The target was a type II toxin-antitoxin system HicB family antitoxin, or possibly one domain of it.

Target sequence: MQVFVVYETKESWAECNSYGEPAKYDVTAGVCSTEDKAQALVDQLKEGQEAFPPEDRSEFHFDEFTLDGELP

Starting antibody Fv, numbered sequentially along each chain: VH: QVQLQESGPGLVKPSETLSVTCTVSGGSISSRFYVWGWIRQPPGKGLEWIGSIFSDGSTDYNPSLKSRVTISVDTSKNQFSLKLSSVTAADTAVYYCARGREELSNRYGDYRSGAFQHWGQGTLVTVSS VL: DIQMTQSPSTLSASVGDSVTITCRASQSVSKVLAWYQQKPGKAPKLLIYKASRLESGVPSRFSGSGSGTEFTLTISSLQPDDFATYYCQQYYSSSTTFGQGTKLEIK

Computed backbone of the complex, before any changes:
Amino acid sequence: MQVFVVYETKESWAECNSYGEPAKYDVTAGVCSTEDKAQALVDQLKEGQEAFPPEDRSEFHFDEFTLDGELP
Amino acid sequence: QVQLQESGPGLVKPSETLSVTCTVSGGSISSRFYVWGWIRQPPGKGLEWIGSIFSDGSTDYNPSLKSRVTISVDTSKNQFSLKLSSVTAADTAVYYCARGREELSNRYGDYRSGAFQHWGQGTLVTVSS
Amino acid sequence: DIQMTQSPSTLSASVGDSVTITCRASQSVSKVLAWYQQKPGKAPKLLIYKASRLESGVPSRFSGSGSGTEFTLTISSLQPDDFATYYCQQYYSSSTTFGQGTKLEIK
Repeated sequence: MQVFVVYETKESWAECNSYGEPAKYDVTAGVCSTEDKAQALVDQLKEGQEAFPPEDRSEFHFDEFTLDGELP
Repeated sequence: QVQLQESGPGLVKPSETLSVTCTVSGGSISSRFYVWGWIRQPPGKGLEWIGSIFSDGSTDYNPSLKSRVTISVDTSKNQFSLKLSSVTAADTAVYYCARGREELSNRYGDYRSGAFQHWGQGTLVTVSS
Repeated sequence: DIQMTQSPSTLSASVGDSVTITCRASQSVSKVLAWYQQKPGKAPKLLIYKASRLESGVPSRFSGSGSGTEFTLTISSLQPDDFATYYCQQYYSSSTTFGQGTKLEIK
């Protein structure tokens, strides 16, 4: 059985590199049963940040996994 | 535009519980990406953060107040509330509610906070016999 | 807790002057620092976030700089509307803290 995990890519200012640039990392935003639902959730999350300045907005994506399966 | 408005009792007797409610309009208390905070200011003094609540229901409290503070959400009314127990005259202040954009300082979520972009107008609560 | 110390406590200046207010943190807060303006009887207003990013609607004569433990707010060409109290806030840790405030008075 396939699931689609939606991620938000955020910046961490506690984990800056030697140039003072923030590290990027993913946090889980949702789990969907289909690719179409995962894309809809990505679109909804982007819409939730439309009021943010572009430089403050997160990036979003999803990956496919097999339920009860080995991680790729 | 999101608007926040505090409502509170005005006067509270010592040793009782102070309760203030923030009503949110023009946005949802359940919206992702925001932190909801309580900040107070004693007359003529500076700002003191009391605590914050996040969309997942988790809370962070000022360590100096933590034993007396509870922050809660009522999603059906689009409100969040502050309770501060065992009050004294030192708790007399203007109480502000505020919304900020949530920042995570690291990937493990050890540090969640925000700069407060939108504030209510404040409500004075006086602790007096 | 991360302590935030502002200097000076009070600053007198004239319209047209440029002024600098300093905020020092007891330990590094990276760039996770905000500046607020507050006028009597009003809620604080966010001016600067992430040390140097100007909040929407804030005049460009306001600027912020710094990283780690030392931060400045600069107000160039002071206007009558700028006489107020200013607060810094670290929001690097979950226990966010404000500086004690700097009152900017007309000379």

All structures and binding effects described here came from computation rather than measurement.

## Design 1: light V32Y, K50Y and Y92D

The variant combining light V32Y, K50Y and Y92D was predicted to bind much less tightly than the parent sequence. Light Val32 and Lys50 had packed against target Trp13, Lys50 had formed a salt bridge with target Asp56, and light Tyr92 had rested on target Ala14. The variant could not be placed reliably on the target. Crowding around Trp13 and loss of the charge pair were plausible causes, although no mutation was tested alone.

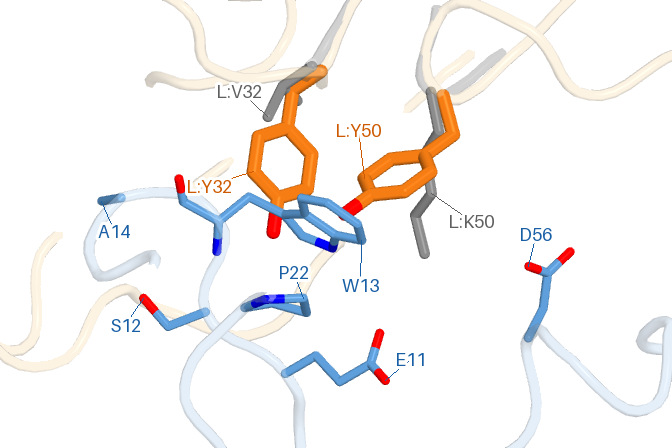
Light K50Y and V32Y are overlaid on the parent pose near target Trp13 and Asp56, with old side chains gray, new ones orange and target residues blue. In every panel, a dashed line is a polar contact in that particular model; the discussion ignores those that don't recur across predictions.

## Design 2: heavy R32W

With heavy R32W, binding was likely to be comparable. In CDR-H1, Arg32 had lain against target Ala29, whereas tryptophan reached target Leu41, Gln44 and Leu45. Heavy Arg101 also traded its salt bridge with target Asp56 for hydrogen bonds and packing. The gains and losses may have cancelled, and the mutation was not kept.

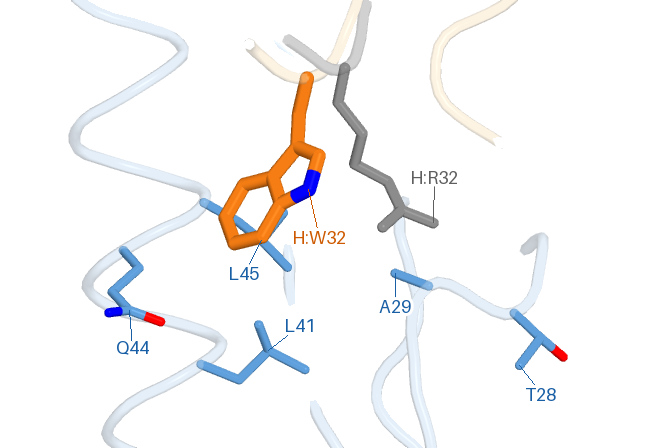
Heavy R32W is shown with target Ala29, Leu41, Gln44 and Leu45.

## Design 3: light S30F

Light S30F presumably left the antibody on par with the parent sequence. The CDR-L1 serine had hydrogen-bonded to the backbone of target Trp13, while phenylalanine packed against Trp13 and Ala14. Nonpolar contact apparently substituted for the polar bond without advantage, and serine stayed.

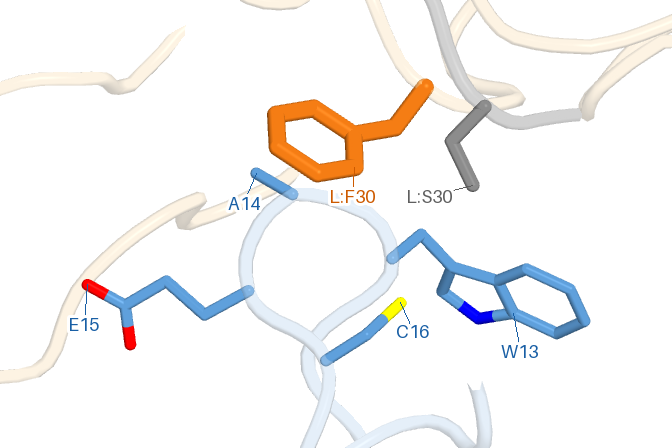
Light S30F is shown beside target Trp13 and Ala14.

## Design 4: light R53K

The light R53K variant was expected to bind as well as the parent sequence. Both side chains formed a salt bridge from CDR-L2 to target Asp56, suggesting that positive charge mattered more than the group carrying it. Arginine was retained.

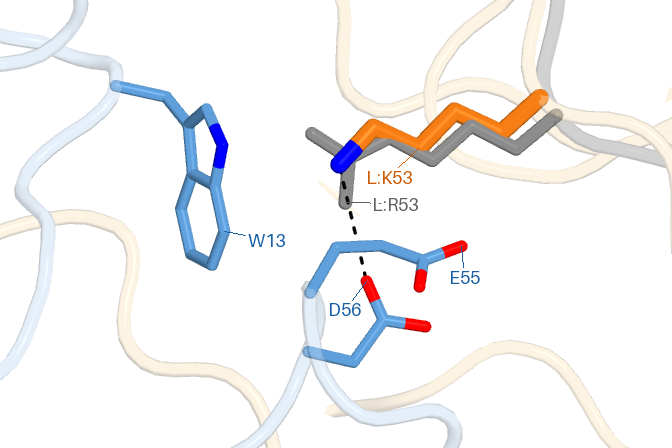
Light R53K is shown near target Glu55 and Asp56.

## Design 5: heavy S105G

When heavy S105G was made, predicted binding improved. The backbone of this CDR-H3 serine had hydrogen-bonded to target Ser12, but glycine only grazed Ser12 and Ala14, and heavy Asn106 lost its backbone bond to target Tyr25. The contacts therefore did not explain the gain. Glycine, which permits backbone angles unfavorable to other residues, may have eased the loop's fit. This design became the parent sequence.

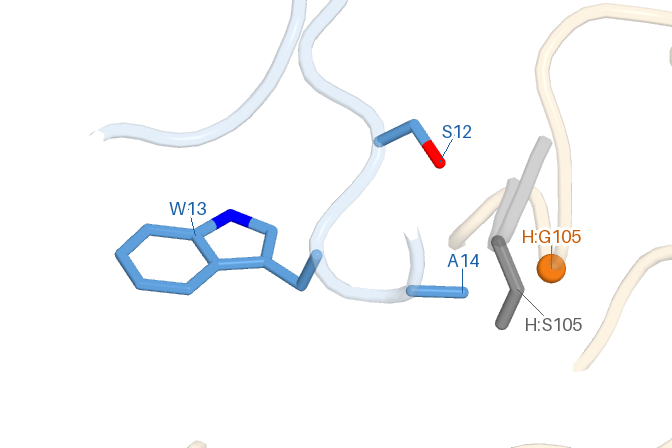
Heavy S105G is shown with target Ser12, Trp13 and Ala14.

## Design 6: heavy F33V

Heavy F33V presumably made the antibody a far inferior binder. Phe33 of CDR-H1 had packed among target Glu8, Leu45, Gly48, Gln49, Phe52 and Phe60, and with valine no dependable binding pose emerged. Although also hydrophobic, valine was probably too short to fill the space occupied by the ring. Phenylalanine remained.

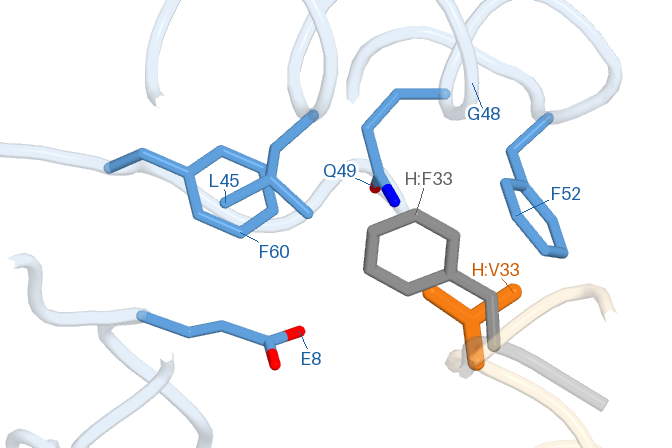
Heavy F33V is shown among target Glu8, Leu45, Gly48, Gln49, Phe52 and Phe60.

## Design 7: heavy R101K, light K31Y and light Y92A

The variant carrying heavy R101K, light K31Y and light Y92A was predicted to bind much more tightly than the parent sequence. Heavy Lys101 preserved the packing on target Phe52 and replaced arginine's salt bridge to target Asp56 with packing and a hydrogen bond to that residue's backbone. Light Lys31 had scarcely reached target Trp13, whereas tyrosine packed against both Trp13 and Cys16. Light Ala92 gave up most of the contact with target Ala14, which light Ser30 now packed against.

A closer fit around the Trp13 loop may have helped, but no single mutation could be credited. All three entered the parent sequence.

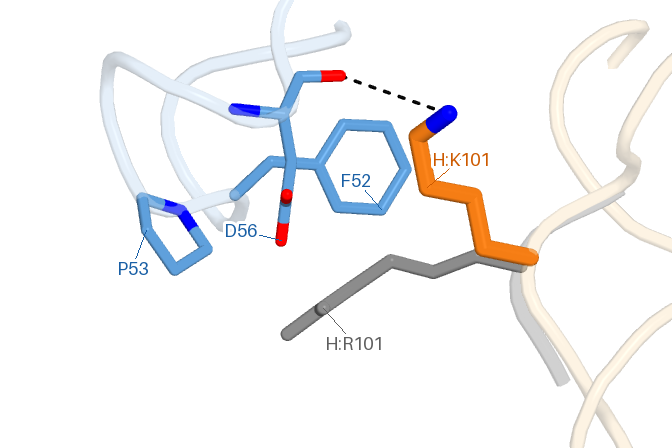
Heavy R101K is shown with target Phe52, Pro53 and Asp56.

## Design 8: heavy E102D

With heavy E102D, binding was likely to be similar. The shorter CDR-H3 acid preserved the salt bridge to target Lys10 and added a bond to it through its own backbone. Either carboxylate seemed adequate, and glutamate stayed.

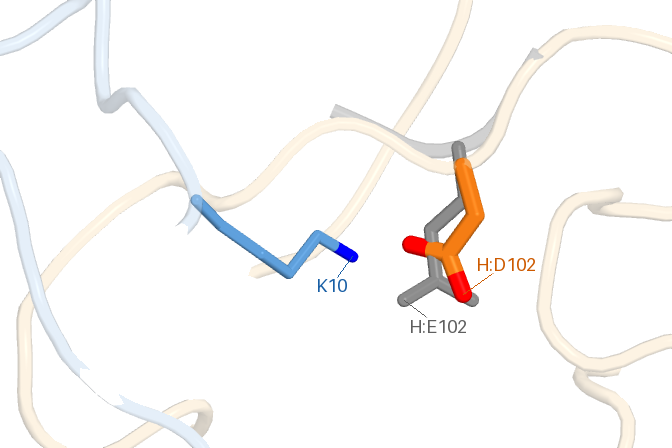
Heavy E102D is shown beside target Lys10.

## Design 9: heavy G105Y

Heavy G105Y presumably left binding far poorer than that of the parent sequence. In the current parent, Gly105 made a backbone hydrogen bond to target Ser12, and tyrosine kept it. However, heavy Glu102 lost its salt bridge to target Lys10, and heavy Leu104 lost its bond to Ser12 and its packing on target Tyr25. The bulky ring probably displaced neighboring parts of CDR-H3, and it was rejected.

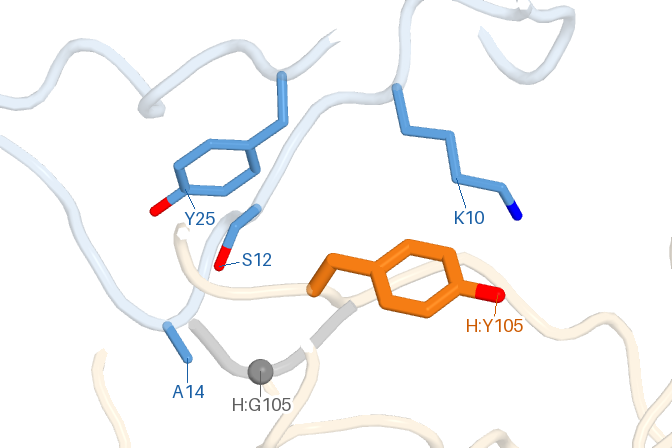
Heavy G105Y is shown with target Lys10, Ser12, Ala14 and Tyr25.

## Design 10: heavy L104A, heavy G105W and light Y31F

The variant with heavy L104A, heavy G105W and light Y31F was expected to bind much more weakly than the parent sequence. Heavy Leu104 had packed on target Lys10 and Tyr25, which alanine hardly reached. Heavy Trp105 added packing on target Trp13 and a backbone bond with Ala14, but light Phe31 lacked tyrosine's contact with target Cys16, and light Lys50 lost its salt bridge to target Asp56. The result fitted a preference for a small residue at heavy 105, though any of the mutations could have contributed. None was kept.

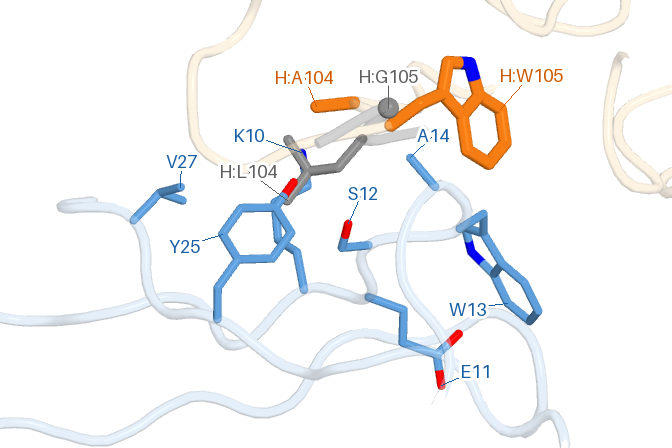
Heavy L104A and G105W are shown with target Lys10, Ser12, Trp13, Ala14 and Tyr25.

## Design 11: heavy Y34M

Once heavy Y34M was made, binding was likely to be much poorer. Methionine still packed on target Phe52, as the CDR-H1 tyrosine had, but heavy Arg32 lost a salt bridge to target Glu8, and heavy Phe33 and Lys101 each lost some packing. Polar contacts gained elsewhere apparently did not compensate. A rigid ring may have supported this region better than a flexible chain, and tyrosine was retained.

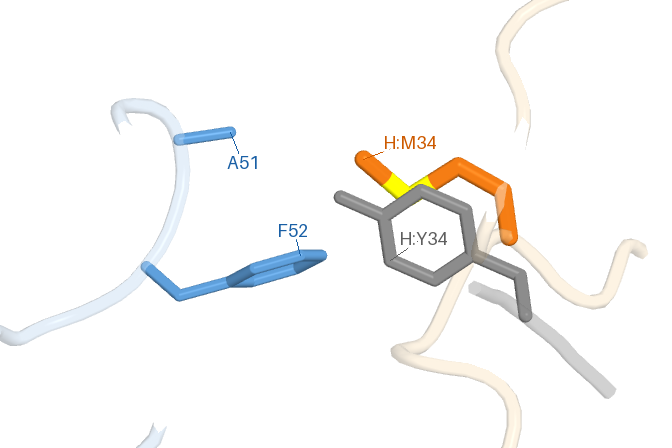
Heavy Y34M is shown beside target Ala51 and Phe52.

## Design 12: heavy R32Y, Y34K and K101R

Together, heavy R32Y, Y34K and K101R presumably made the antibody far inferior to the parent sequence. No trustworthy complex was obtained. The mutations removed the charge that had paired with target Glu8 and changed two residues that had packed on target Phe52. Since earlier designs had tolerated heavy Arg101 and an aromatic at heavy 32, losing the Tyr34 ring was the leading suspect, though its effect was not isolated. The parent sequence was unchanged.

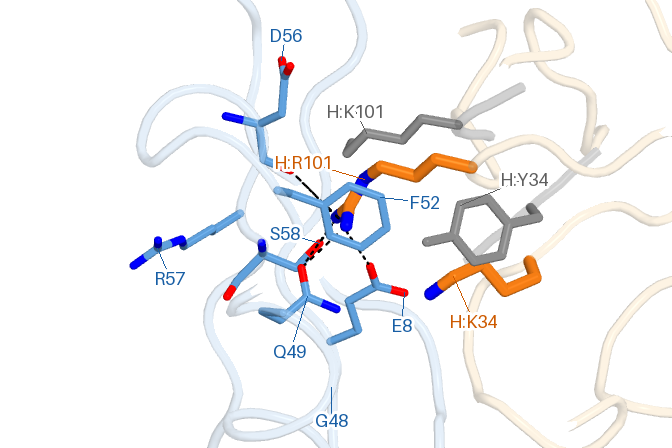
Heavy K101R and Y34K are shown near target Gln49, Phe52 and Asp56.

## Design 13: heavy N106M

The heavy N106M variant was predicted to bind more tightly than the parent sequence. Neither side chain made much direct contact: asparagine brushed target Ser12, Glu15 and Tyr25, and methionine brushed Ala14 and Glu15. The benefit may instead have come from rearrangement of CDR-H3. Heavy Leu104 lost its bond to Ser12 but gained packing on target Glu11, while heavy Tyr108 bonded through its backbone to Glu15 and took over from heavy Arg107 against Tyr25. Methionine was carried forward.

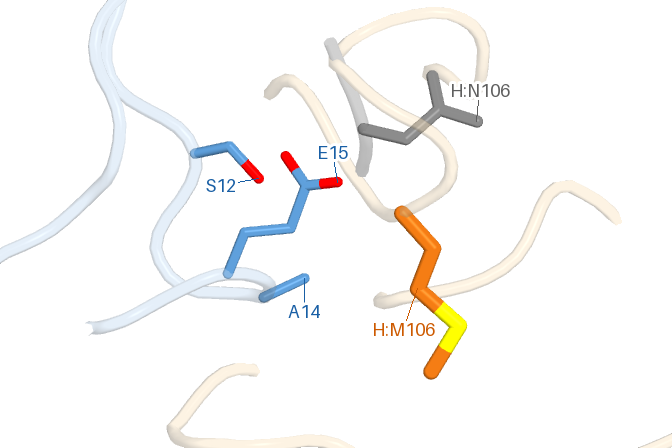
Heavy N106M is shown with target Ser12, Ala14 and Glu15.

## Design 14: heavy R107H

With heavy R107H, predicted binding was comparable. This CDR-H3 position bonded to target Glu15 through its backbone, which probably explained why histidine served equally well. Heavy Tyr108 lost its packing on target Tyr25 at no evident cost. Arginine stayed.

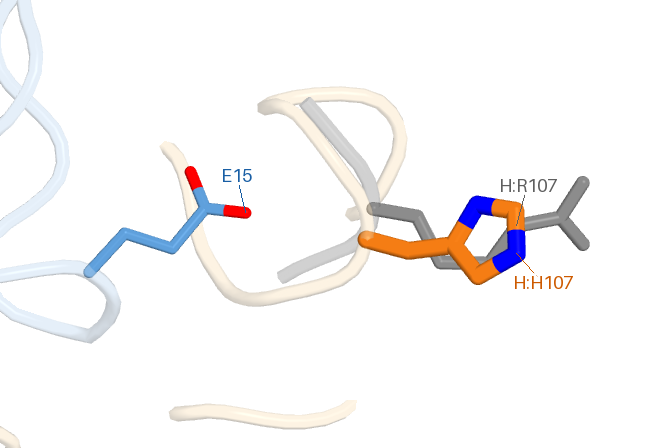
Heavy R107H is shown beside target Glu15.

## Design 15: light K50R

Light K50R presumably left the antibody level with the parent sequence. Like lysine, arginine packed on target Trp13 and formed a salt bridge with target Asp56. Either long, basic side chain seemed suited to this dual role in CDR-L2, and lysine was kept.

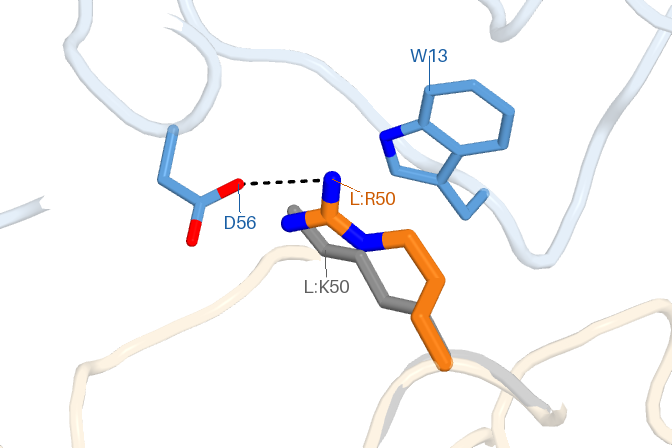
Light K50R is shown with target Trp13 and Asp56.

## What the predictions favored

Design 13 was the best overall and was predicted to bind far better than the starting antibody. It carried heavy R101K, S105G and N106M, together with light K31Y and Y92A.

Final sequence: VH: QVQLQESGPGLVKPSETLSVTCTVSGGSISSRFYVWGWIRQPPGKGLEWIGSIFSDGSTDYNPSLKSRVTISVDTSKNQFSLKLSSVTAADTAVYYCARGKEELGMRYGDYRSGAFQHWGQGTLVTVSS VL: DIQMTQSPSTLSASVGDSVTITCRASQSVSYVLAWYQQKPGKAPKLLIYKASRLESGVPSRFSGSGSGTEFTLTISSLQPDDFATYYCQQYASSSTTFGQGTKLEIK

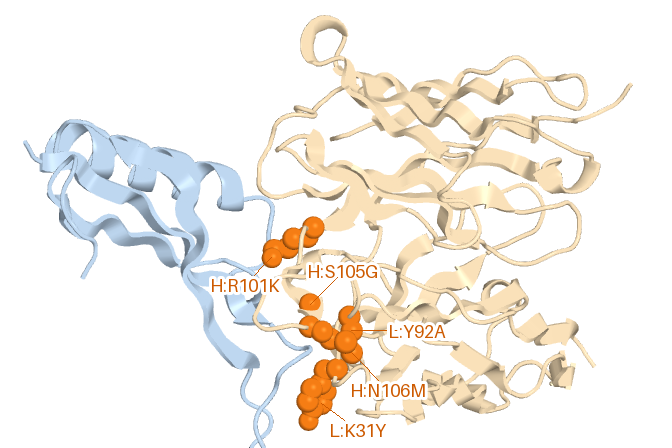
The final complex is shown with the target pale blue, the antibody pale orange and side chains that differ from the start as orange spheres.

The predictions favored aromatic rings at heavy 33 and 34, with Phe33 seated among target Leu45, Phe52 and Phe60, and Tyr34 against Phe52. Around target Asp56, they supported lysine or arginine at light 50 and 53, alongside light Tyr49 and heavy Lys101. The target's Trp13 loop was met by light Ser30, Tyr31 and Val32, with Tyr31 and light Ala92 supported only as part of a combination.

In CDR-H3, the preferred arrangement had either acid at heavy 102 facing target Lys10, leucine at 104 against Lys10 and Tyr25, glycine at 105 and methionine at 106. Heavy 32, heavy 107 and light 30 each tolerated a substitution. The changes to avoid were shrinking heavy Phe33, removing the ring at heavy 34, adding bulk at heavy 105, and combining tyrosines at light 32 and 50 with aspartate at light 92.